Binder variants against ribosomal RNA small subunit methyltransferase D

A proline-rich loop beside a stretch of beta sheet poses a mixed chemical problem: a binder must cover nonpolar side chains while accommodating polar backbone groups that would otherwise face water. This was the site on ribosomal RNA small subunit methyltransferase D from Pseudomonadota, and its partner was a 63-residue helical minibinder. Every structure and binding outcome here came from computation, not experiment.

Target sequence: MARVPSNRRPVGKTTAQAGRRPPNQLRIVGGRWRGMRIDFPDVEAIRPSPDRVRETLFNWLQTHISGARCLDLFAGSGALGIEALSRGASAVTFVDREPQVGRHLTQTLQRLGATGATVKSEDAIRFLERTPQPFDLVFLDPPFASTLLQPVFARLPQGWLAPEAHIYVECPSNVPMPPLSAGWSVYRSKQAGQVGYHLLRVTTARIRSAEEVLP

Starting binder: SEIARLEAWLARLQEWYRTYQELLAALLADGRASGELIEFTREQLELTRRLMAETRRQLAALQ

Modelled complex:
């Protein structure tokens, strides 16, 4: 019980001790909220992507983010979805199964004055059983011990992806990803230690089968 | 049971391995395929092969 995030003063505290941001806080790296800090709950499973990873991702996405409809399907701290809003996404749907995460995200978004944000306190697979709506960007950072990527990959093509959508995946570097769906390709892929970072692209130009390439 | 769980996992890995093998063959036949996708696919095949071997060892230890 070392910390109760909901009872702490927001952002910008105790700089006299270390000169760096407090634990369970992250920085918005770019866009209209650049440099602002957000708290996130002290929940065992929340490990936000490092600042440098988020900066690299959104540099890769810079020609696709403005006006984008985004899905942050394993929202956690909200780092990816909040960064997308900061950089000009038109809408972000945040999904996380933990109710306290959803409440904290809602409070953070209100403090930022965010528009276009929707928060769903719901299991990711159950969310994808709803009537689908298309997204231009999908962020997937599931718990590393989970087997959730396979059912998510199977469901996303069923109405959840706009034409030319991008899908971002964080996963363990020592476990295979489920096979990509038809029409998906790898746009960017990196490893850093035990974590793989992959940006996938949904394209209208499919990889031709061996039969299709023969005369 | 633990045996049933491992058998289901092995069957899934075998399916993934075949799917990645077919993908790699198609990528190599297509002269326009990206090197990044080819290298990613080779890495997934190797990871899947290692996990299938691990899973088979776990099954043998239980039987």
């Amino acid at each position: 019980m070392a910390r109760v995030p909901s009872n702490r003063r927001p952002v910008g505290k105790t700089t006299a001790q270390a000169g760096r941001r407090p634990p369970n806080q992250l920085r918005i790296v770019g866009g209209r909220w650049r440099g602002m800090r957000i708290d996130f709950p002290d929940v065992e499973a929340i490990r936000p992507s490092p600042d440098r990873v988020r900066e690299t991702l959104f540099n890769w996405l810079q020609t696709h983010i403005s006006g984008a409809r985004c899905l942050d399907l394993f929202a956690g701290s909200g780092a990816l979805g909040i960064e997308a809003l900061s950089r000009g996404a038109s809408a972000v749907t945040f999904v996380d199964r933990e109710p306290q995460v959803g409440r904290h995200l809602t409070q953070t978004l209100q403090r930022l004055g965010a528009t276009g944000a929707t928060v769903k306190s719901e299991d990711a697979i159950r969310f994808l059983e709803r009537t689908p709506q298309p997204f231009d960007l999908v962020f997937l950072d599931p718990p590393f011990a989970s087997t959730l990527l396979q059912p998510v990959f199977a469901r996303l093509p069923q109405g959840w992806l706009a034409p030319e959508a991008h899908i971002y995946v964080e996963c363990p570097s020592n476990v295979p990803m489920p096979p990509l769906s038809a029409g998906w390709s790898v746009y960017r892929s990196k490893q850093a230690g035990q974590v793989g970072y992959h940006l996938l692209r949904v394209t209208t130009a499919r990889i031709r089968s061996a039969e299709e390439v023969l005369p | 049971s633990e045996i049933a769980r491992l058998e289901a996992w092995l069957a899934r890995l075998q399916e993934w391995y075949r799917t990645y093998q077919e993908l790699l063959a198609a990528l190599l036949a297509d002269g326009r395929a990206s090197g990044e996708l080819i290298e990613f696919t080779r890495e997934q095949l190797e990871l899947t092969r290692r996990l299938m071997a691990e899973t088979r060892r776990q099954l043998a230890a239980l039987q």

The first candidate carried F40L in the binder's second helix, where Phe40 had rested against target Met177, Leu180, Val186 and His198. With this mutation included, the binder was predicted to fall far short of the starting design. No reliable pose emerged, though leucine was plausibly too small to span those loop and strand residues.

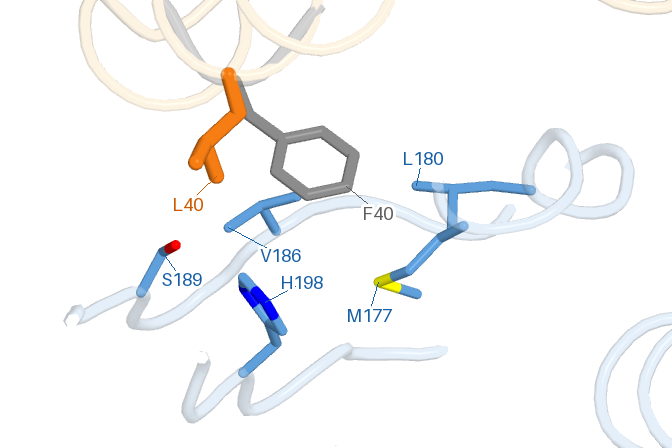
F40L overlaid on the earlier pose, with the old side chain gray, the new one orange, and target Met177, Leu180, Val186 and His198 blue. These views use one predicted model apiece and draw its polar contacts as dashes; the text follows the consensus of the predictions, so the two can differ.

W16L replaced a first-helix tryptophan that had lain across target Gln150 and the loop from Pro176 to Pro179. The variant looked like a worse binder than the start in the model. Its placement was uncertain, but a broad indole probably covered the proline rings better than leucine could.

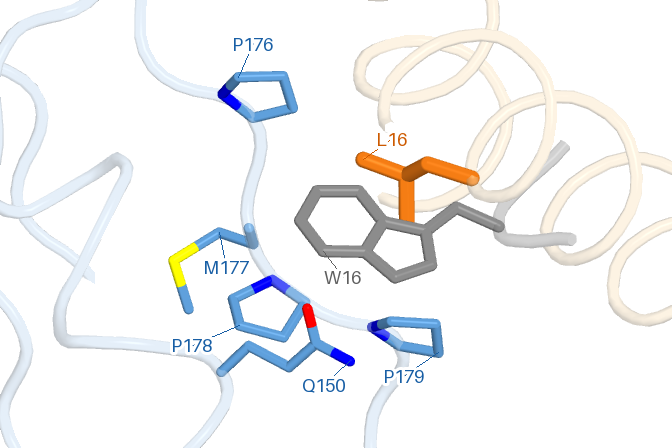
W16L beside target Gln150 and Pro176 to Pro179.

The next candidate combined R12S and L23W. Binder Arg12 had hydrogen-bonded to target Gln150, while Leu23 had no lasting contact. Against the start, the pair was predicted to leave binding about unchanged, and it was not kept. Ser12 lost the hydrogen bond and Trp23 reached target Leu180, so either the effects offset each other or neither mattered much.

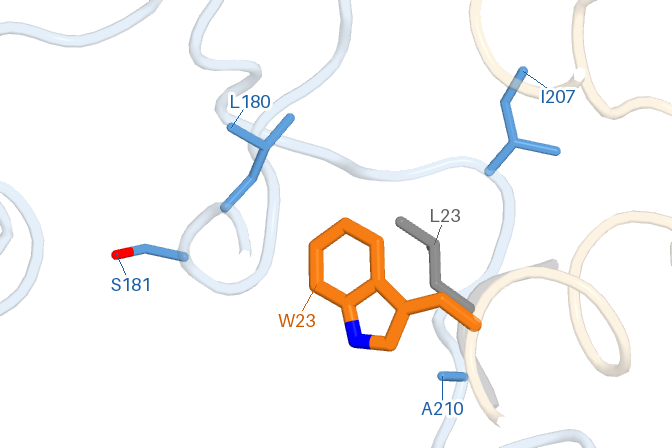
L23W with target Leu180, Ser181, Ile207 and Ala210.

L47I and L51N changed two second-helix leucines. Both had touched target Pro176, and Leu47 also met target Asn174. Predicted binding was far tighter, making this the best design so far. Ile47 added target Val175 to its contacts, while Asn51 stayed against Pro176 and hydrogen-bonded to the Asn174 backbone. Binder Trp9 also reached Val175, and binder Leu13 and Thr48 reached Pro176. Both helices seemed to sit more snugly around the loop, although neither mutation could be credited alone.

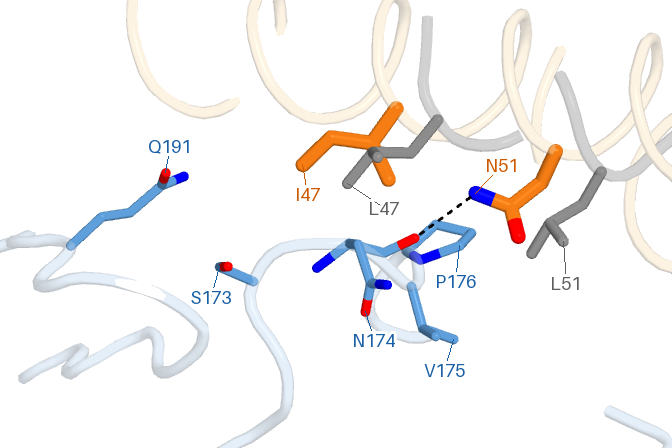
L47I and L51N beside target Ser173 to Pro176.

On that new background came R12T and L37D. Binder Arg12 had only grazed target Gln150, and Leu37 had leaned on target Ser185. When the pair was modeled, the complex was greatly destabilized, with no trustworthy pose. A carboxylate in place of leucine's nonpolar contact was a possible cause, but this candidate could not separate the two mutations.

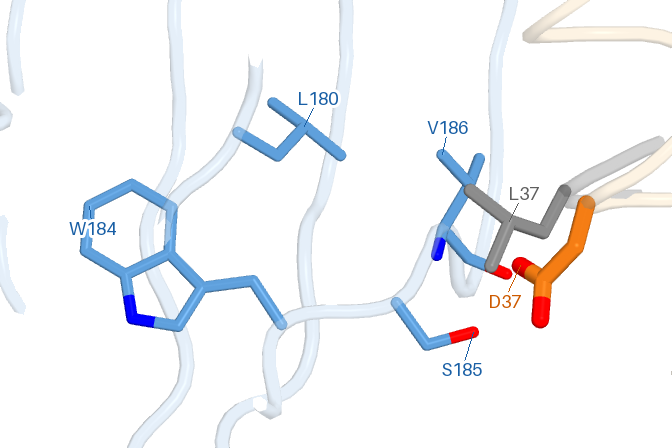
L37D overlaid on the earlier pose, near target Leu180, Trp184, Ser185 and Val186.

I47F and N51L altered the isoleucine lying along target Asn174 to Pro176 and the asparagine bonded to the Asn174 backbone. Swapped into the best design so far, they severely impaired predicted binding. The binder could not be placed with confidence. Leucine's side chain could not supply that hydrogen bond, and phenylalanine may have crowded the loop.

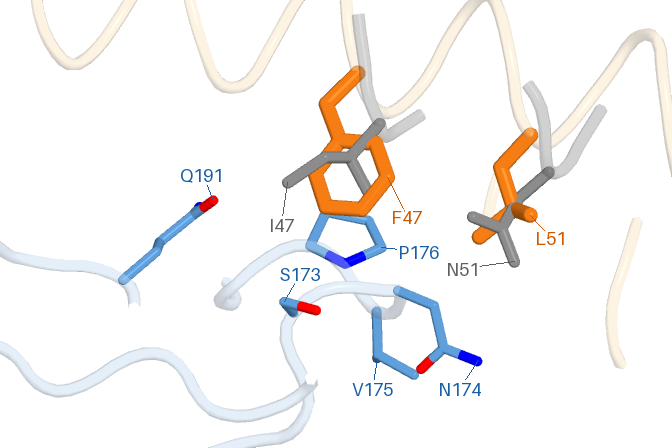
I47F and N51L beside target Ser173 to Pro176.

L23Q put an amide where binder Leu23 had made no persistent contact. With it, the binder was expected to outbind the best design so far, and the mutation was carried forward alongside L47I and L51N. Gln23 hydrogen-bonded to the backbone of target Leu180, while binder Trp9 lost its contact with target Val175. Giving the backbone a polar partner apparently outweighed that loss.

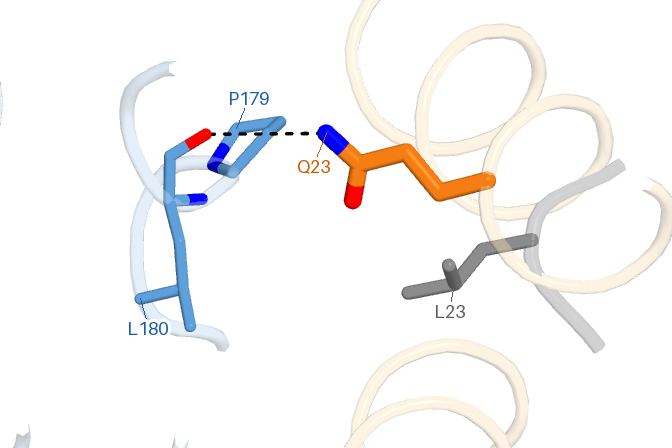
L23Q with target Pro179 and Leu180.

L37D was then tried alone, replacing the leucine that touched target Ser185. In the model it looked like a far worse binder than the best design so far. The binder adopted a different pose, in which Asp37 formed a salt bridge with target Arg52. This suggested that the original site beside the strand tolerated the charge poorly, and that the new ion pair was no substitute.

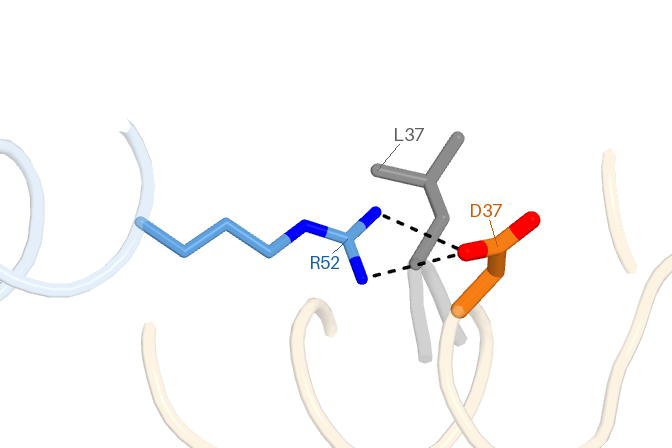
L37D and target Arg52, with the old binder overlaid on the new pose.

Another candidate paired R12K with I47H. Binder Arg12 had both touched and hydrogen-bonded to target Gln150, and Ile47 had covered target Asn174 to Pro176. Against the best design so far, the pair was predicted to give a much poorer binder. Lys12 kept only the hydrogen bond. His47 bonded to the backbone of target Ser173 and retained Pro176, but left Asn174 and Val175. Lost packing at one or both positions was the likely cost.

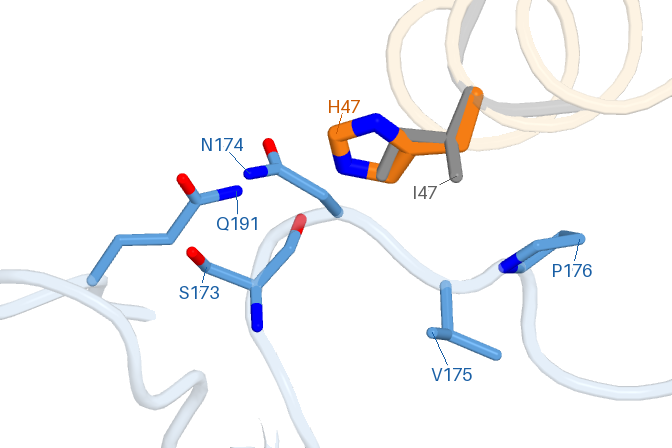
I47H beside target Ser173 to Pro176.

E36F and F40Y came together. Binder Glu36 had brushed target Val186, Tyr187 and Arg188, next to the patch under Phe40. Computed binding was on par with the best design so far, which stayed in place. Phe36 lay against target Val186, Arg188 and Ser189. Tyr40 touched Val186 and Ser189 but gave up target Met177, Leu180 and His198. Elsewhere, binder Gln44 gained packing against Met177, and binder Tyr20 lost its packing against target Pro178. The added strand coverage may have balanced these losses.

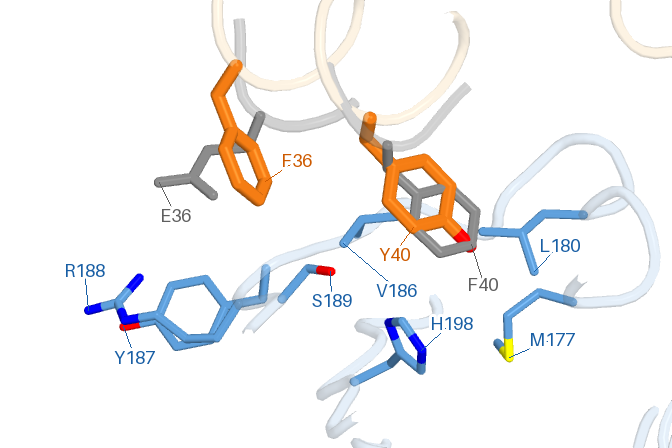
E36F and F40Y with target Met177, Leu180, Val186 to Ser189 and His198.

E36Q and F40V changed the same lightly engaged glutamate and the phenylalanine bridging the target's loop and sheet. Modeling them gave a strongly destabilized complex, without a dependable pose. As with leucine earlier, valine probably lacked the reach of a ring, although a contribution from Gln36 could not be excluded.

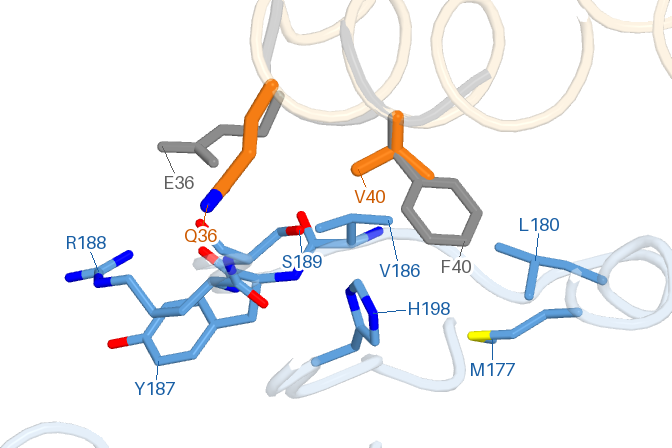
E36Q and F40V overlaid on the earlier pose, near target Met177, Leu180, Val186 to Ser189 and His198.

W16L was tried again on the current background, where Trp16 still spanned target Gln150 and Pro176 to Pro179. The swap sharply weakened predicted binding relative to the best design so far. Leu16 reached only Pro176 and Pro179, and binder Tyr20 and Asn51 stopped packing against Pro178 and Pro176, respectively. The tryptophan thus appeared to help seat other binder residues as well as covering the loop itself.

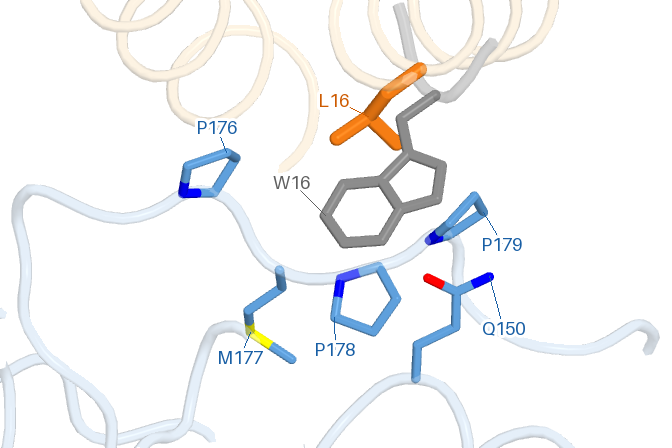
W16L with target Gln150 and Pro176 to Pro179.

E36M and F40L replaced the glutamate skimming the target's strand and the ring resting on target Met177, Leu180, Val186 and His198. With both present, the binder was expected to trail the best design so far by a wide margin. No pose was well supported, and methionine apparently could not make up for the missing ring.

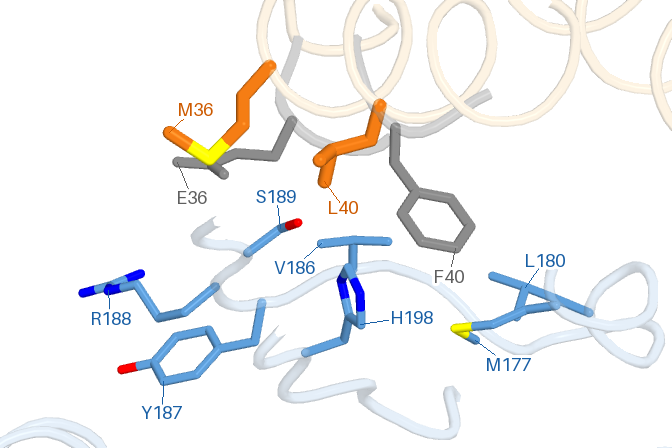
E36M and F40L overlaid on the earlier pose, near target Met177, Leu180, Val186 to Ser189 and His198.

I47H, by itself, replaced the isoleucine along target Asn174 to Pro176. The modeled variant looked like a worse binder than the best design so far. His47 again kept Pro176 and traded the other two contacts for a hydrogen bond to the target's Ser173 backbone, seemingly a poor exchange. The setback was smaller than with R12K included, hinting that lysine had added to that loss.

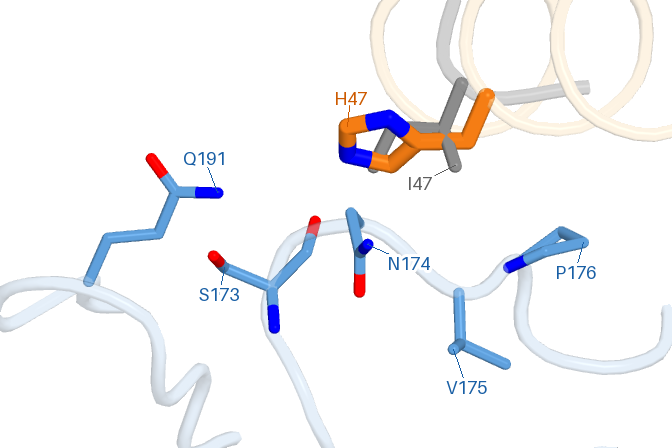
I47H with target Ser173 to Pro176 and Gln191.

R32G removed a side chain in the binder's connecting loop that had made only glancing contact with target Arg208. Against the best design so far, it was predicted to leave binding essentially unchanged, and it was not adopted. Gly32 had no stable target contact, consistent with a peripheral position.

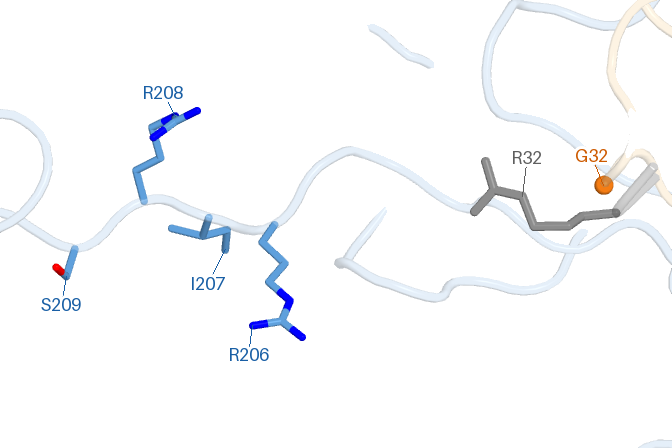
R32G near target Arg206 to Ser209.

The best design overall carried L23Q, L47I and L51N. It was predicted to bind far better than the start, with a confidently modeled interface.

Its sequence: SEIARLEAWLARLQEWYRTYQEQLAALLADGRASGELIEFTREQLEITRRNMAETRRQLAALQ

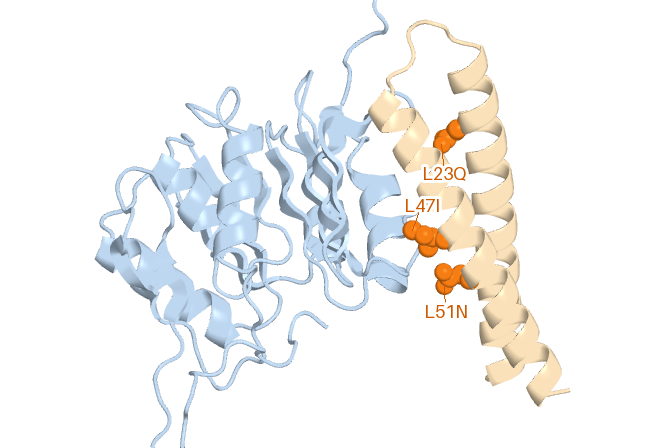
The whole complex, with the target pale blue, the binder pale orange, and the L23Q, L47I and L51N side chains as orange spheres.

The predictions favored a binder with large aromatic anchors: Trp16 across the target's prolines and Phe40 between its loop and sheet. Tyrosine at 40 held level in its only test, alongside Phe36. Aliphatic side chains suited the flanks, with Ile47 along target Asn174 to Pro176 and Leu37 against target Ser185. Neutral amides suited the loop's backbone, with Gln23 bonding to target Leu180 and Asn51, favored jointly with Ile47, bonding to target Asn174. Binder Tyr20 and Gln44 also bonded to that backbone, but were never varied.

The predictions disfavored smaller aliphatic residues at binder positions 16 and 40, aspartate at 37, histidine at 47, and Phe47 combined with Leu51. A new polar contact was favored where it joined the main packing interactions, and disfavored where it displaced them.